# Editing a minibinder against a CopC domain-containing protein

The binder covers a patch of β-strands and adjoining loops on its target, a CopC domain-containing protein from Pseudomonadota. This surface presents a mixture of nonpolar, polar and charged side chains. All structures and binding outcomes described here are computed, and none comes from an experiment.

Target sequence: MRHWKTVLSLTACAMLSAGSAVAQAEHEHHHHHDMAAAGAATAPAAVPPLEIQMPRDGDTVGQQVAVVLKTPADLDGMTMSAAKIGVHLHIEIAGMALMPTRQQLIDLGSNNYLYLFDLPAKPGRNTIRLYWSDAQHRTLESTVRSITVTVKP

Starting binder, a helical protein of 83 residues: MLEILKKAKTPKEKADAAIEILHELAFKFQNDPEFKAMFARVFSIYLKIKKGEKLSKEEKKYLYKDFFELAEKYEKKAEKKEQ

Predicted complex (target, then binder):
Amino acid sequence: MRHWKTVLSLTACAMLSAGSAVAQAEHEHHHHHDMAAAGAATAPAAVPPLEIQMPRDGDTVGQQVAVVLKTPADLDGMTMSAAKIGVHLHIEIAGMALMPTRQQLIDLGSNNYLYLFDLPAKPGRNTIRLYWSDAQHRTLESTVRSITVTVKP
Amino acid sequence: MLEILKKAKTPKEKADAAIEILHELAFKFQNDPEFKAMFARVFSIYLKIKKGEKLSKEEKKYLYKDFFELAEKYEKKAEKKEQ
């Protein structure tokens, strides 16, 4: 449990560095429109697709959650196992963002991979998100796949 | 654990039950090569059913008979690890 603080501190540092976008005054917000709109037309085509194969949206699952994802991506290069961290896989369960390594993904064949969430999920409604992140841990929003599950007590 | 598999009648029900059992066992056996092969085989069958494709006789035998025997083996292994 306490050794997880090192992993969470990496995740928290990535999330807290987004807090440096403190200048969200409405006037300056208008000046940032050209960045997002101009870049979106070309980037999504280069990123491999993601799918959540299991669980299905609306499924009931146990507290030890297992996810099967599908992607044609070269996961040696597109996870936190890469020698140079570029676009890489994130999985988020109940708001807790994790960055699987290649060894944490069990190859099931046909581009399907099993990921076992290490900590028990809170019972009740939980959202699972699967997505690509850039090297600066910014979510590539067009890649997000999201489902909701009910976790058993 | 295996009761949901015994109650399942249709190929879809059998595959759904098999996947549930495999998810529970995966936390103890994720590094076992035979277990991983079993999971991959069941998942392949599950996907065929989801697409509406017909299962071969071999796939039906695996889903209805062979998987049950393998799952029993792993369930007994899990009990010994719990000591």
């Amino acid at each position: 449990m306490r050794h997880w603080k090192t992993v969470l501190s990496l995740t928290a540092c990535a999330m807290l560095s987004a807090g440096s976008a403190v200048a969200q005054a409405e006037h300056e917000h208008h000046h940032h429109h050209d960045m997002a709109a101009a870049g979106a037309a070309t980037a999504p085509a280069a990123v491999p697709p993601l799918e959540i194969q299991m669980p299905r949206d609306g499924d009931t699952v146990g507290q030890q959650v297992a996810v099967v994802l599908k992607t044609p991506a070269d996961l040696d290069g597109m996870t936190m196992s890469a020698a140079k961290i570029g676009v890489h896989l994130h999985i988020e369960i109940a708001g807790m963002a994790l960055m699987p390594t290649r060894q944490q993904l069990i190859d099931l064949g046909s581009n399907n991979y099993l990921y076992l969430f290490d900590l028990p999920a809170k019972p009740g409604r939980n959202t699972i998100r699967l997505y690509w992140s850039d090297a600066q841990h910014r979510t590539l929003e067009s890649t997000v796949r999201s489902i909701t599950v009910t976790v058993k007590p | 654990m295996l009761e949901i598999l015994k109650k399942a009648k249709t190929p879809k029900e059998k595959a759904d039950a098999a996947i549930e059992i495999l998810h529970e066992l995966a936390f103890k056996f994720q590094n076992d090569p035979e277990f991983k092969a079993m999971f991959a085989r069941v998942f392949s069958i599950y996907l065929k059913i989801k697409k509406g494709e017909k299962l071969s006789k071999e796939e039906k035998k695996y889903l209805y008979k062979d998987f049950f025997e393998l799952a029993e083996k792993y369930e007994k292994k899990a009990e010994k690890k719990e000591q």

Each design is made from, and compared with, the best one so far, called the reference. Target residues are labelled as such, and all others belong to the binder.

## 1. H23M

H23M, in helix 2, is predicted to boost binding greatly. The starting binder cannot be placed reliably on the target, whereas this design settles with M23 against target M54 and A66. A flexible, nonpolar side chain probably suits these residues better than a polar imidazole. The design becomes the reference.

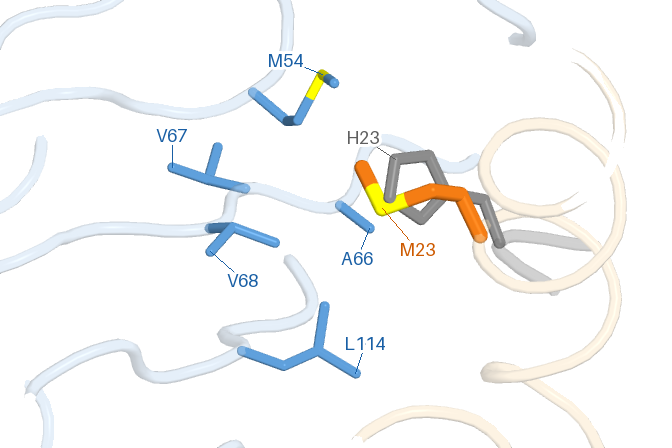
H23M near target M54, A66 and V68, with the old side chain in gray, the new one in orange and target residues in blue. Only one of the repeated predictions is pictured each time, with dashes for its possible hydrogen bonds; the text counts only contacts that most of the models share.

## 2. F27L

F27L, in helix 2, is expected to reduce affinity sharply. The phenyl ring lies across target Q64, V65, A66 and L116, but leucine reaches only target Q64, and the binder shifts. Leucine seems too small to fill this site, although it is also hydrophobic.

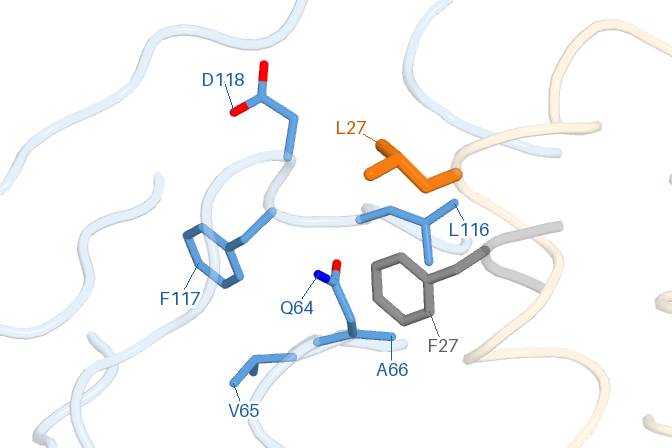
F27L beside target Q64, V65, A66 and L116.

## 3. M23E

The helix 2 edit M23E is computed to be highly unfavorable. Glutamate still meets target A66 but loses target M54, and in the shifted complex F27 leaves target V65 and A66. The cost of burying a carboxylate against nonpolar residues is a likely cause. M23 stays.

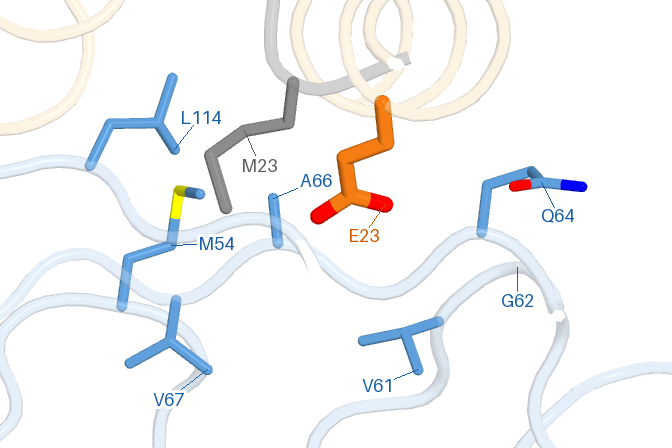
M23E with target M54, Q64 and A66.

## 4. E20R, A26I, F39M and F43Y

Combining E20R and A26I in helix 2 with F39M and F43Y in helix 3 is predicted to diminish binding severely. In the reference, A26 rests against target L116, F39 against target L108 and L114, and F43 against target V68, L108 and N112, while E20 has no consistent partner. The edited binder finds no reliable placement. Disturbed nonpolar packing is plausible, but no single edit can be blamed.

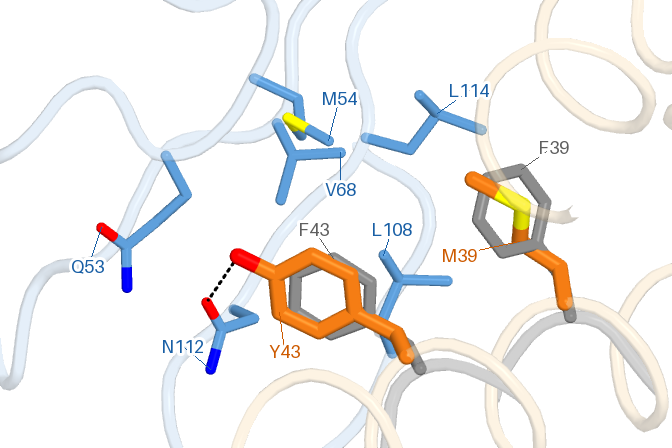
F43Y and F39M among target V68, L108, N112 and L114.

## 5. I4V, K12R, F27Y and Y46R

Together, I4V (helix 1), K12R and F27Y (helix 2) and Y46R (helix 3) are expected to reduce affinity substantially. Y27 retains only target Q64, and R46 replaces a hydrogen bond to target R56 with a nearby positive charge. Either change could outweigh the removal of a similar repulsion between K12 and target R56. Position 4 has no lasting target contact in either form.

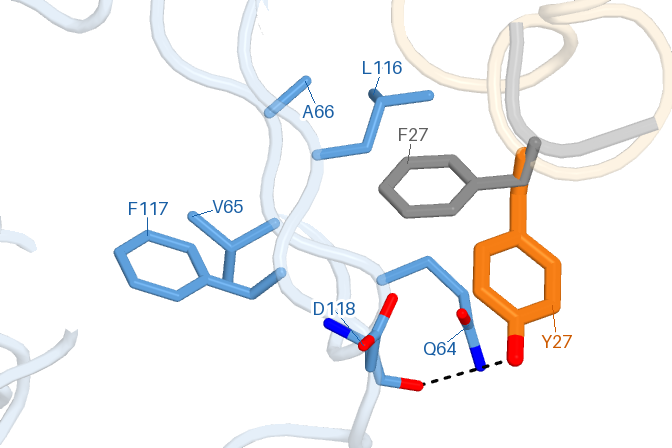
F27Y next to target Q64, V65, A66 and L116.

## 6. D16E

D16E, in helix 2, leaves predicted binding essentially unchanged. Aspartate only grazes target R56, while the longer glutamate forms a salt bridge with it. Elsewhere, F43 loses target L108. The ion pair may barely repay the cost of shedding water, and the edit is not kept.

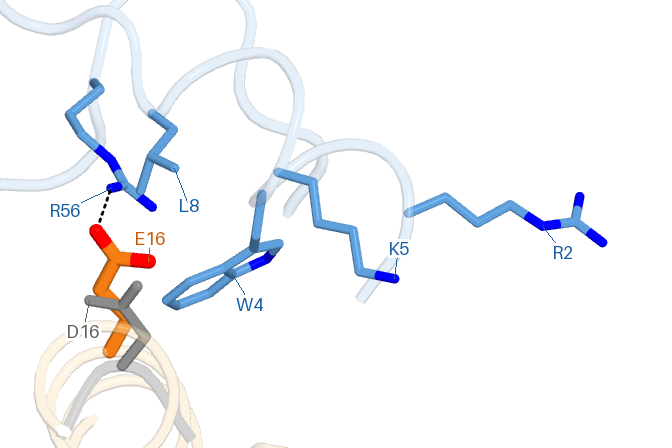
D16E with target R56 and the N-terminal target residues R2, W4 and K5.

## 7. F39R

In helix 3, F39R is computed to be strongly unfavorable. Phenylalanine covers target L108 and L114, and with arginine the binder no longer has a dependable position. These leucines offer nothing to balance a charge, which probably explains the loss.

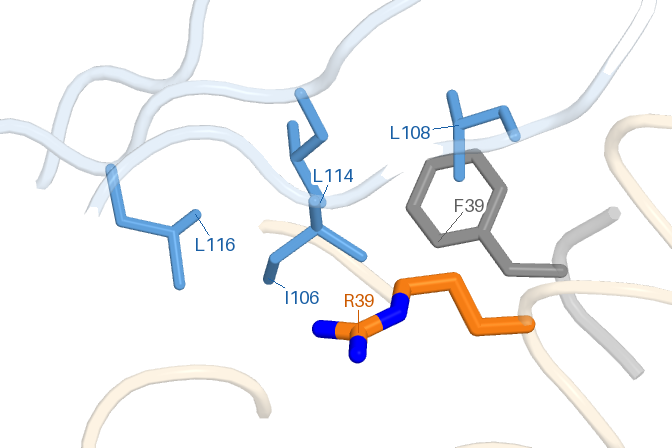
F39R facing target I106, L108, L114 and L116.

## 8. K50Q

K50Q, in helix 3, is predicted to diminish binding. Lysine brushes target Q53, glutamine instead brushes target R56, and K12 is no longer close to that arginine. Such marginal contacts do not explain the result.

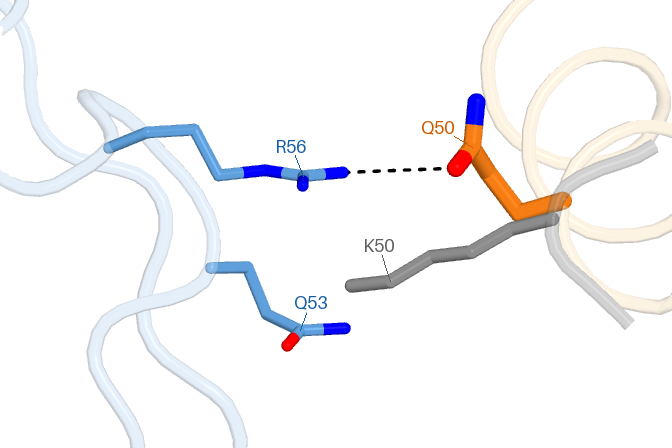
K50Q near target Q53 and R56.

## 9. F43R

The helix 3 edit F43R is expected to reduce affinity markedly. Arginine hydrogen-bonds to target Q53 and N112 and touches target M54, but gives up the ring's contacts with target V68 and L108. A26 also loses target L116, and A40 loses target L108. The gains, which include a salt bridge from E20 to target K152, apparently cannot make up for the lost nonpolar packing.

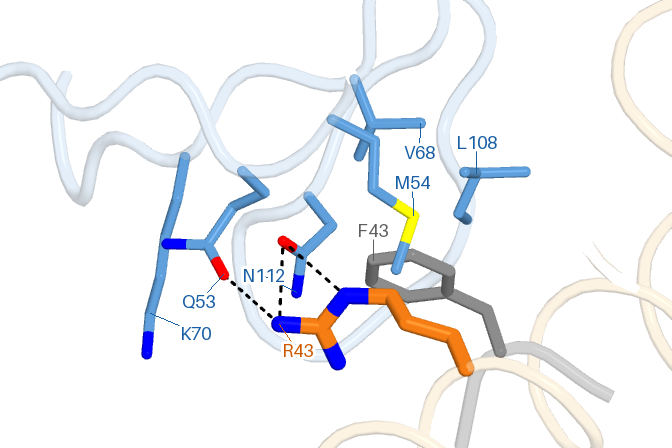
F43R among target Q53, M54, V68, L108 and N112.

## 10. A26P

A26P, in helix 2, is computed to be very unfavorable. Alanine sits against target L116, whereas proline only skims target Q64. The binder shifts, gaining a backbone hydrogen bond between L25 and target Q64 while F39 and A40 leave target L108. Proline lacks the amide hydrogen used in helical hydrogen bonding and may distort this segment.

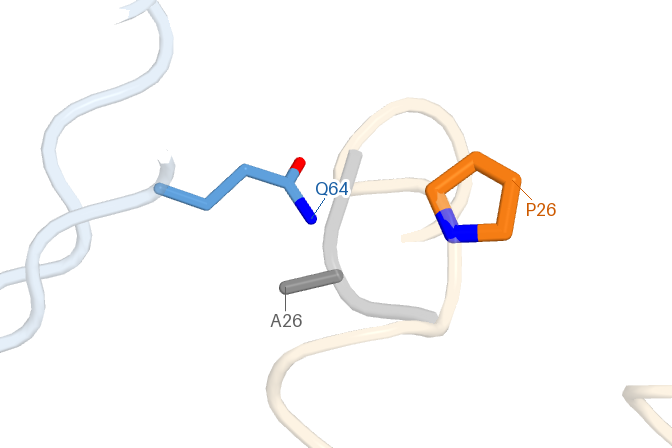
A26P near target Q64, with the old binder superimposed on the new pose.

## 11. K36I

K36I, in helix 3, is expected to enhance affinity. Both side chains contact target I106, but isoleucine offers a branched, uncharged surface that probably matches it better. Nearby, F39 gains target V68, and F43 exchanges target L108 for target M54. This design, carrying H23M and K36I, becomes the reference.

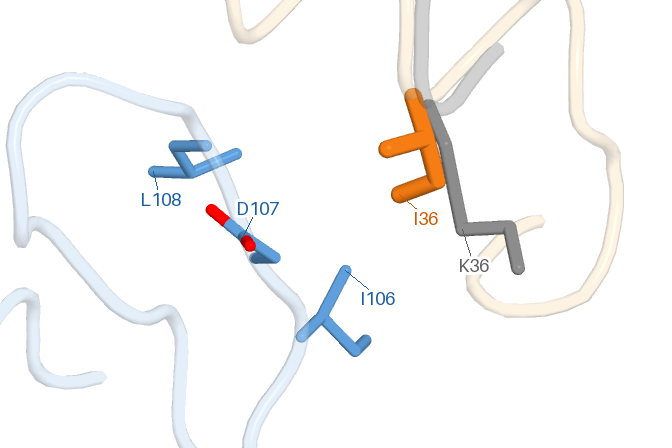
K36I beside target I106, D107 and L108.

## 12. F27W, Q30N, A40M and F43H

The set of F27W (helix 2), Q30N (the following loop), A40M and F43H (helix 3) is predicted to diminish binding greatly. Tryptophan hydrogen-bonds to the backbone of target Q64 and V65, but lies toward target F117 and D118 and away from target A66 and L116. H43 keeps target N112 while losing target Q53, M54 and V68. Positions 30 and 40 retain their partners as the binder shifts. Lost packing at 27 and 43 may contribute, though the edits cannot be separated.

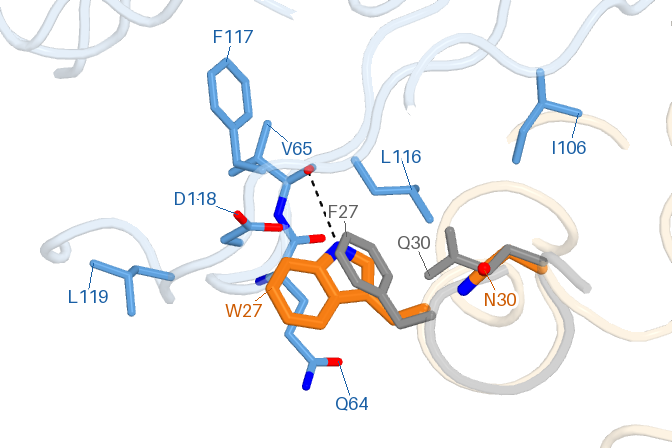
F27W and Q30N with target Q64, V65, L116, F117 and D118.

## 13. K28N

K28N, in helix 2, is computed to be neutral. Neither side chain engages the target consistently, so this position appears to matter little to the interface. M23 picks up target V67 without evident benefit, and the reference stands.

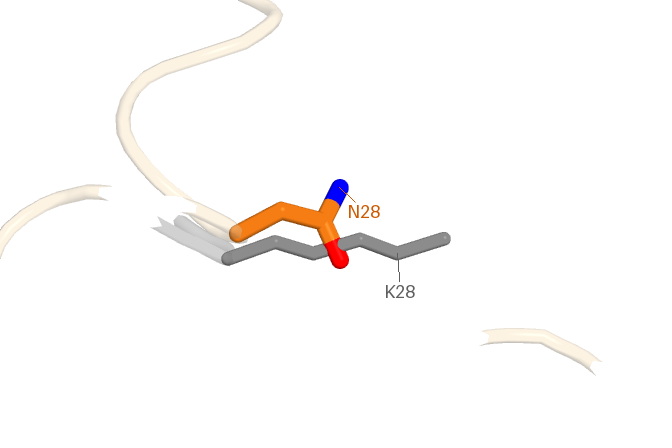
K28N, with no target residue close enough to be drawn.

## 14. K12E, F27N, F39Y and Y46R

K12E and F27N in helix 2, joined by F39Y and Y46R in helix 3, are expected to reduce affinity steeply. No reliable complex emerges. In the reference, F27 and F39 cover largely nonpolar surface and Y46 touches target M54. Making these positions more polar probably costs more than is gained by reversing the charge of K12 near target R56.

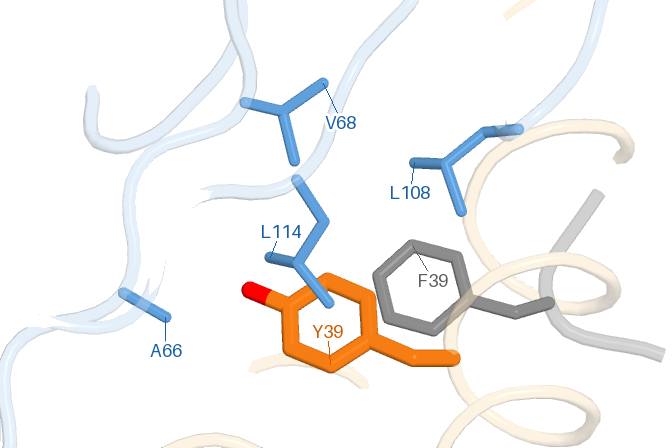
F39Y with target A66, V68, L108 and L114.

## 15. F27I

The helix 2 edit F27I is predicted to diminish binding. Isoleucine holds target Q64 and L116 but misses target V65 and A66, and A26 parts from target L116. As with leucine, a smaller aliphatic group seems unable to match the reach of the flat ring, although the penalty here is milder.

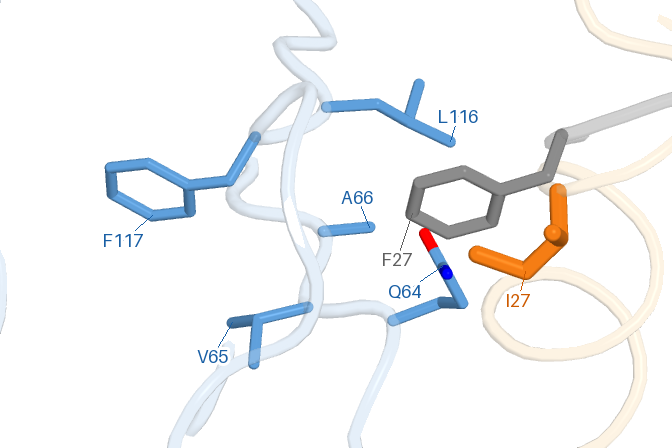
F27I beside target Q64, V65, A66 and L116.

## 16. K50Q

K50Q, now in a helix 3 that carries I36, has no appreciable effect on expected affinity. A faint contact with target Q53 disappears and nothing replaces it. The contacts do not show why the same edit is costly in design 8. K50 is retained.

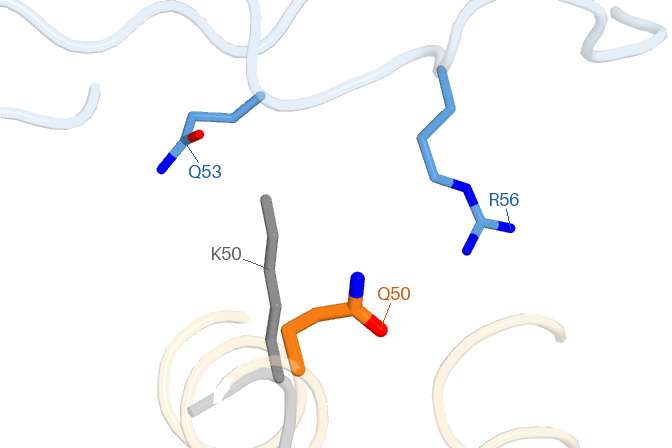
K50Q alongside target Q53 and R56.

## 17. E75I

With E75I, in helix 4, predicted binding stays about level. Neither residue makes a persistent target contact, so the added hydrophobic surface presumably has nothing to cover. The edit is not carried forward.

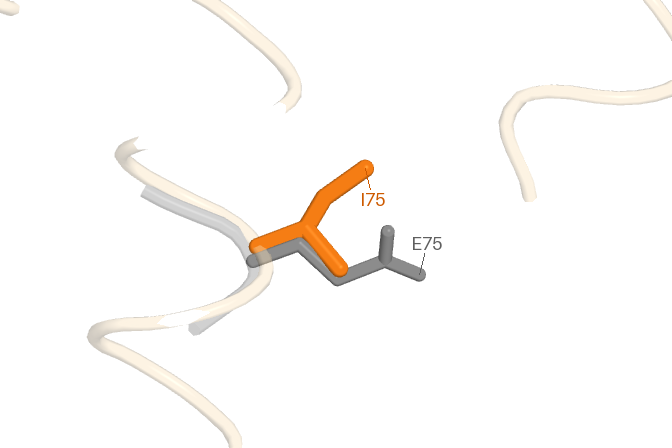
E75I, with no target residue within drawing distance.

## 18. D16E, F27Y, I36L and L47H

A design with D16E and F27Y in helix 2 and I36L and L47H in helix 3 is computed to be highly unfavorable. Position 16 pairs with target R56 both before and after, and position 36 stays on target I106. Tyrosine adds hydrogen bonds to the backbone of target V65 and F117 but loses target A66, while H47 only grazes target K70. A26 also leaves target L116, and F43 leaves target N112. F27Y is shared with design 5, which makes it a suspect, but it is never tested alone.

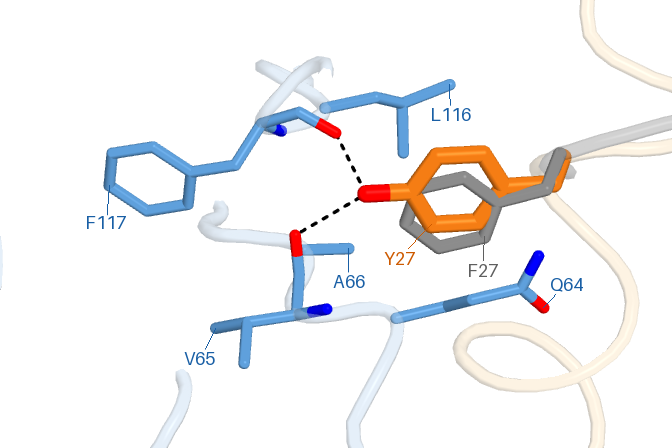
F27Y among target Q64, V65, A66, L116 and F117.

## 19. E24V, Q30K, F43M and L47E

E24V (helix 2), Q30K (loop), F43M and L47E (helix 3) are together predicted to boost binding. Where L47 scarcely reaches target Q53 and N112, glutamate hydrogen-bonds to both and forms a salt bridge with target K70. M43 keeps target V68 and N112 and trades target Q53 and M54 for target L108. Position 30 remains on target L116, and position 24 has no regular partner. The polar network at 47 is an attractive explanation, but its share is not isolated. All four edits are kept.

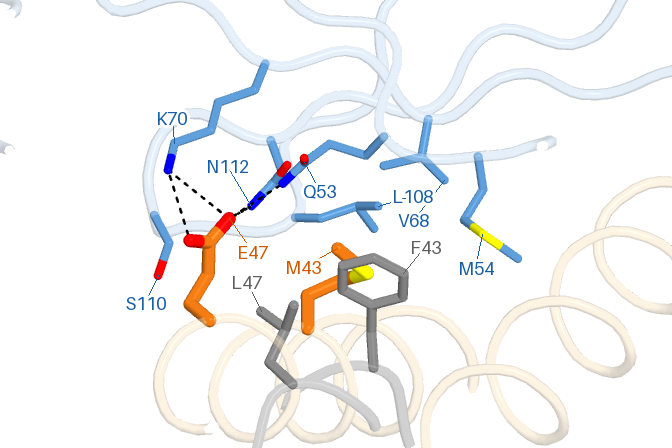
F43M and L47E with target Q53, V68, K70, L108 and N112.

## The final design

Design 19 is the best overall, with predicted binding far better than that of the starting binder. It carries H23M, E24V, Q30K, K36I, F43M and L47E.

Final sequence: MLEILKKAKTPKEKADAAIEILMVLAFKFKNDPEFIAMFARVMSIYEKIKKGEKLSKEEKKYLYKDFFELAEKYEKKAEKKEQ

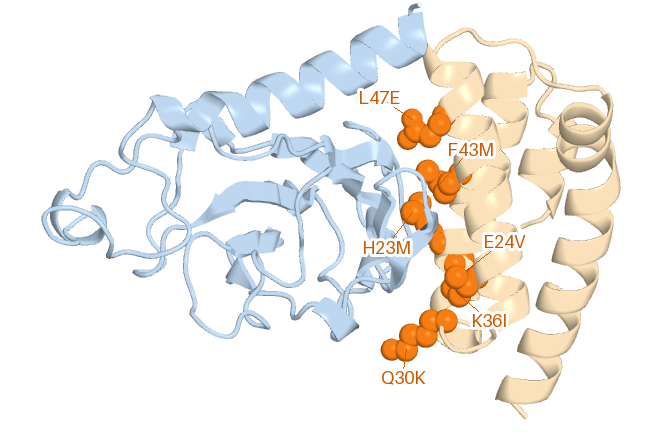
The whole final complex, with the target in pale blue, the binder in pale orange and side chains that differ from the start as orange spheres.

## What this target wants from a binder

The predictions favor a nonpolar face on helices 2 and 3. It has methionine at 23 against target M54, A66 and V68, phenylalanine at 27 spanning target Q64 to A66 and L116, and phenylalanine at 39 over target V68, L108 and L114. Alanine at 26, isoleucine at 36 and methionine or phenylalanine at 43 complete it. At the rim, the best model pairs D16 and E20 with target R56, E47 with target K70, and K50 with target E51, although an added salt bridge does not always help.

The predictions disfavor charge at 23, 39 or 43, proline at 26, and smaller aliphatic residues at 27. Larger or more polar residues at 27 appear only in unfavorable combinations. Overall, the models favor polar contacts added around the nonpolar center over hydrogen bonds gained at the expense of its packing.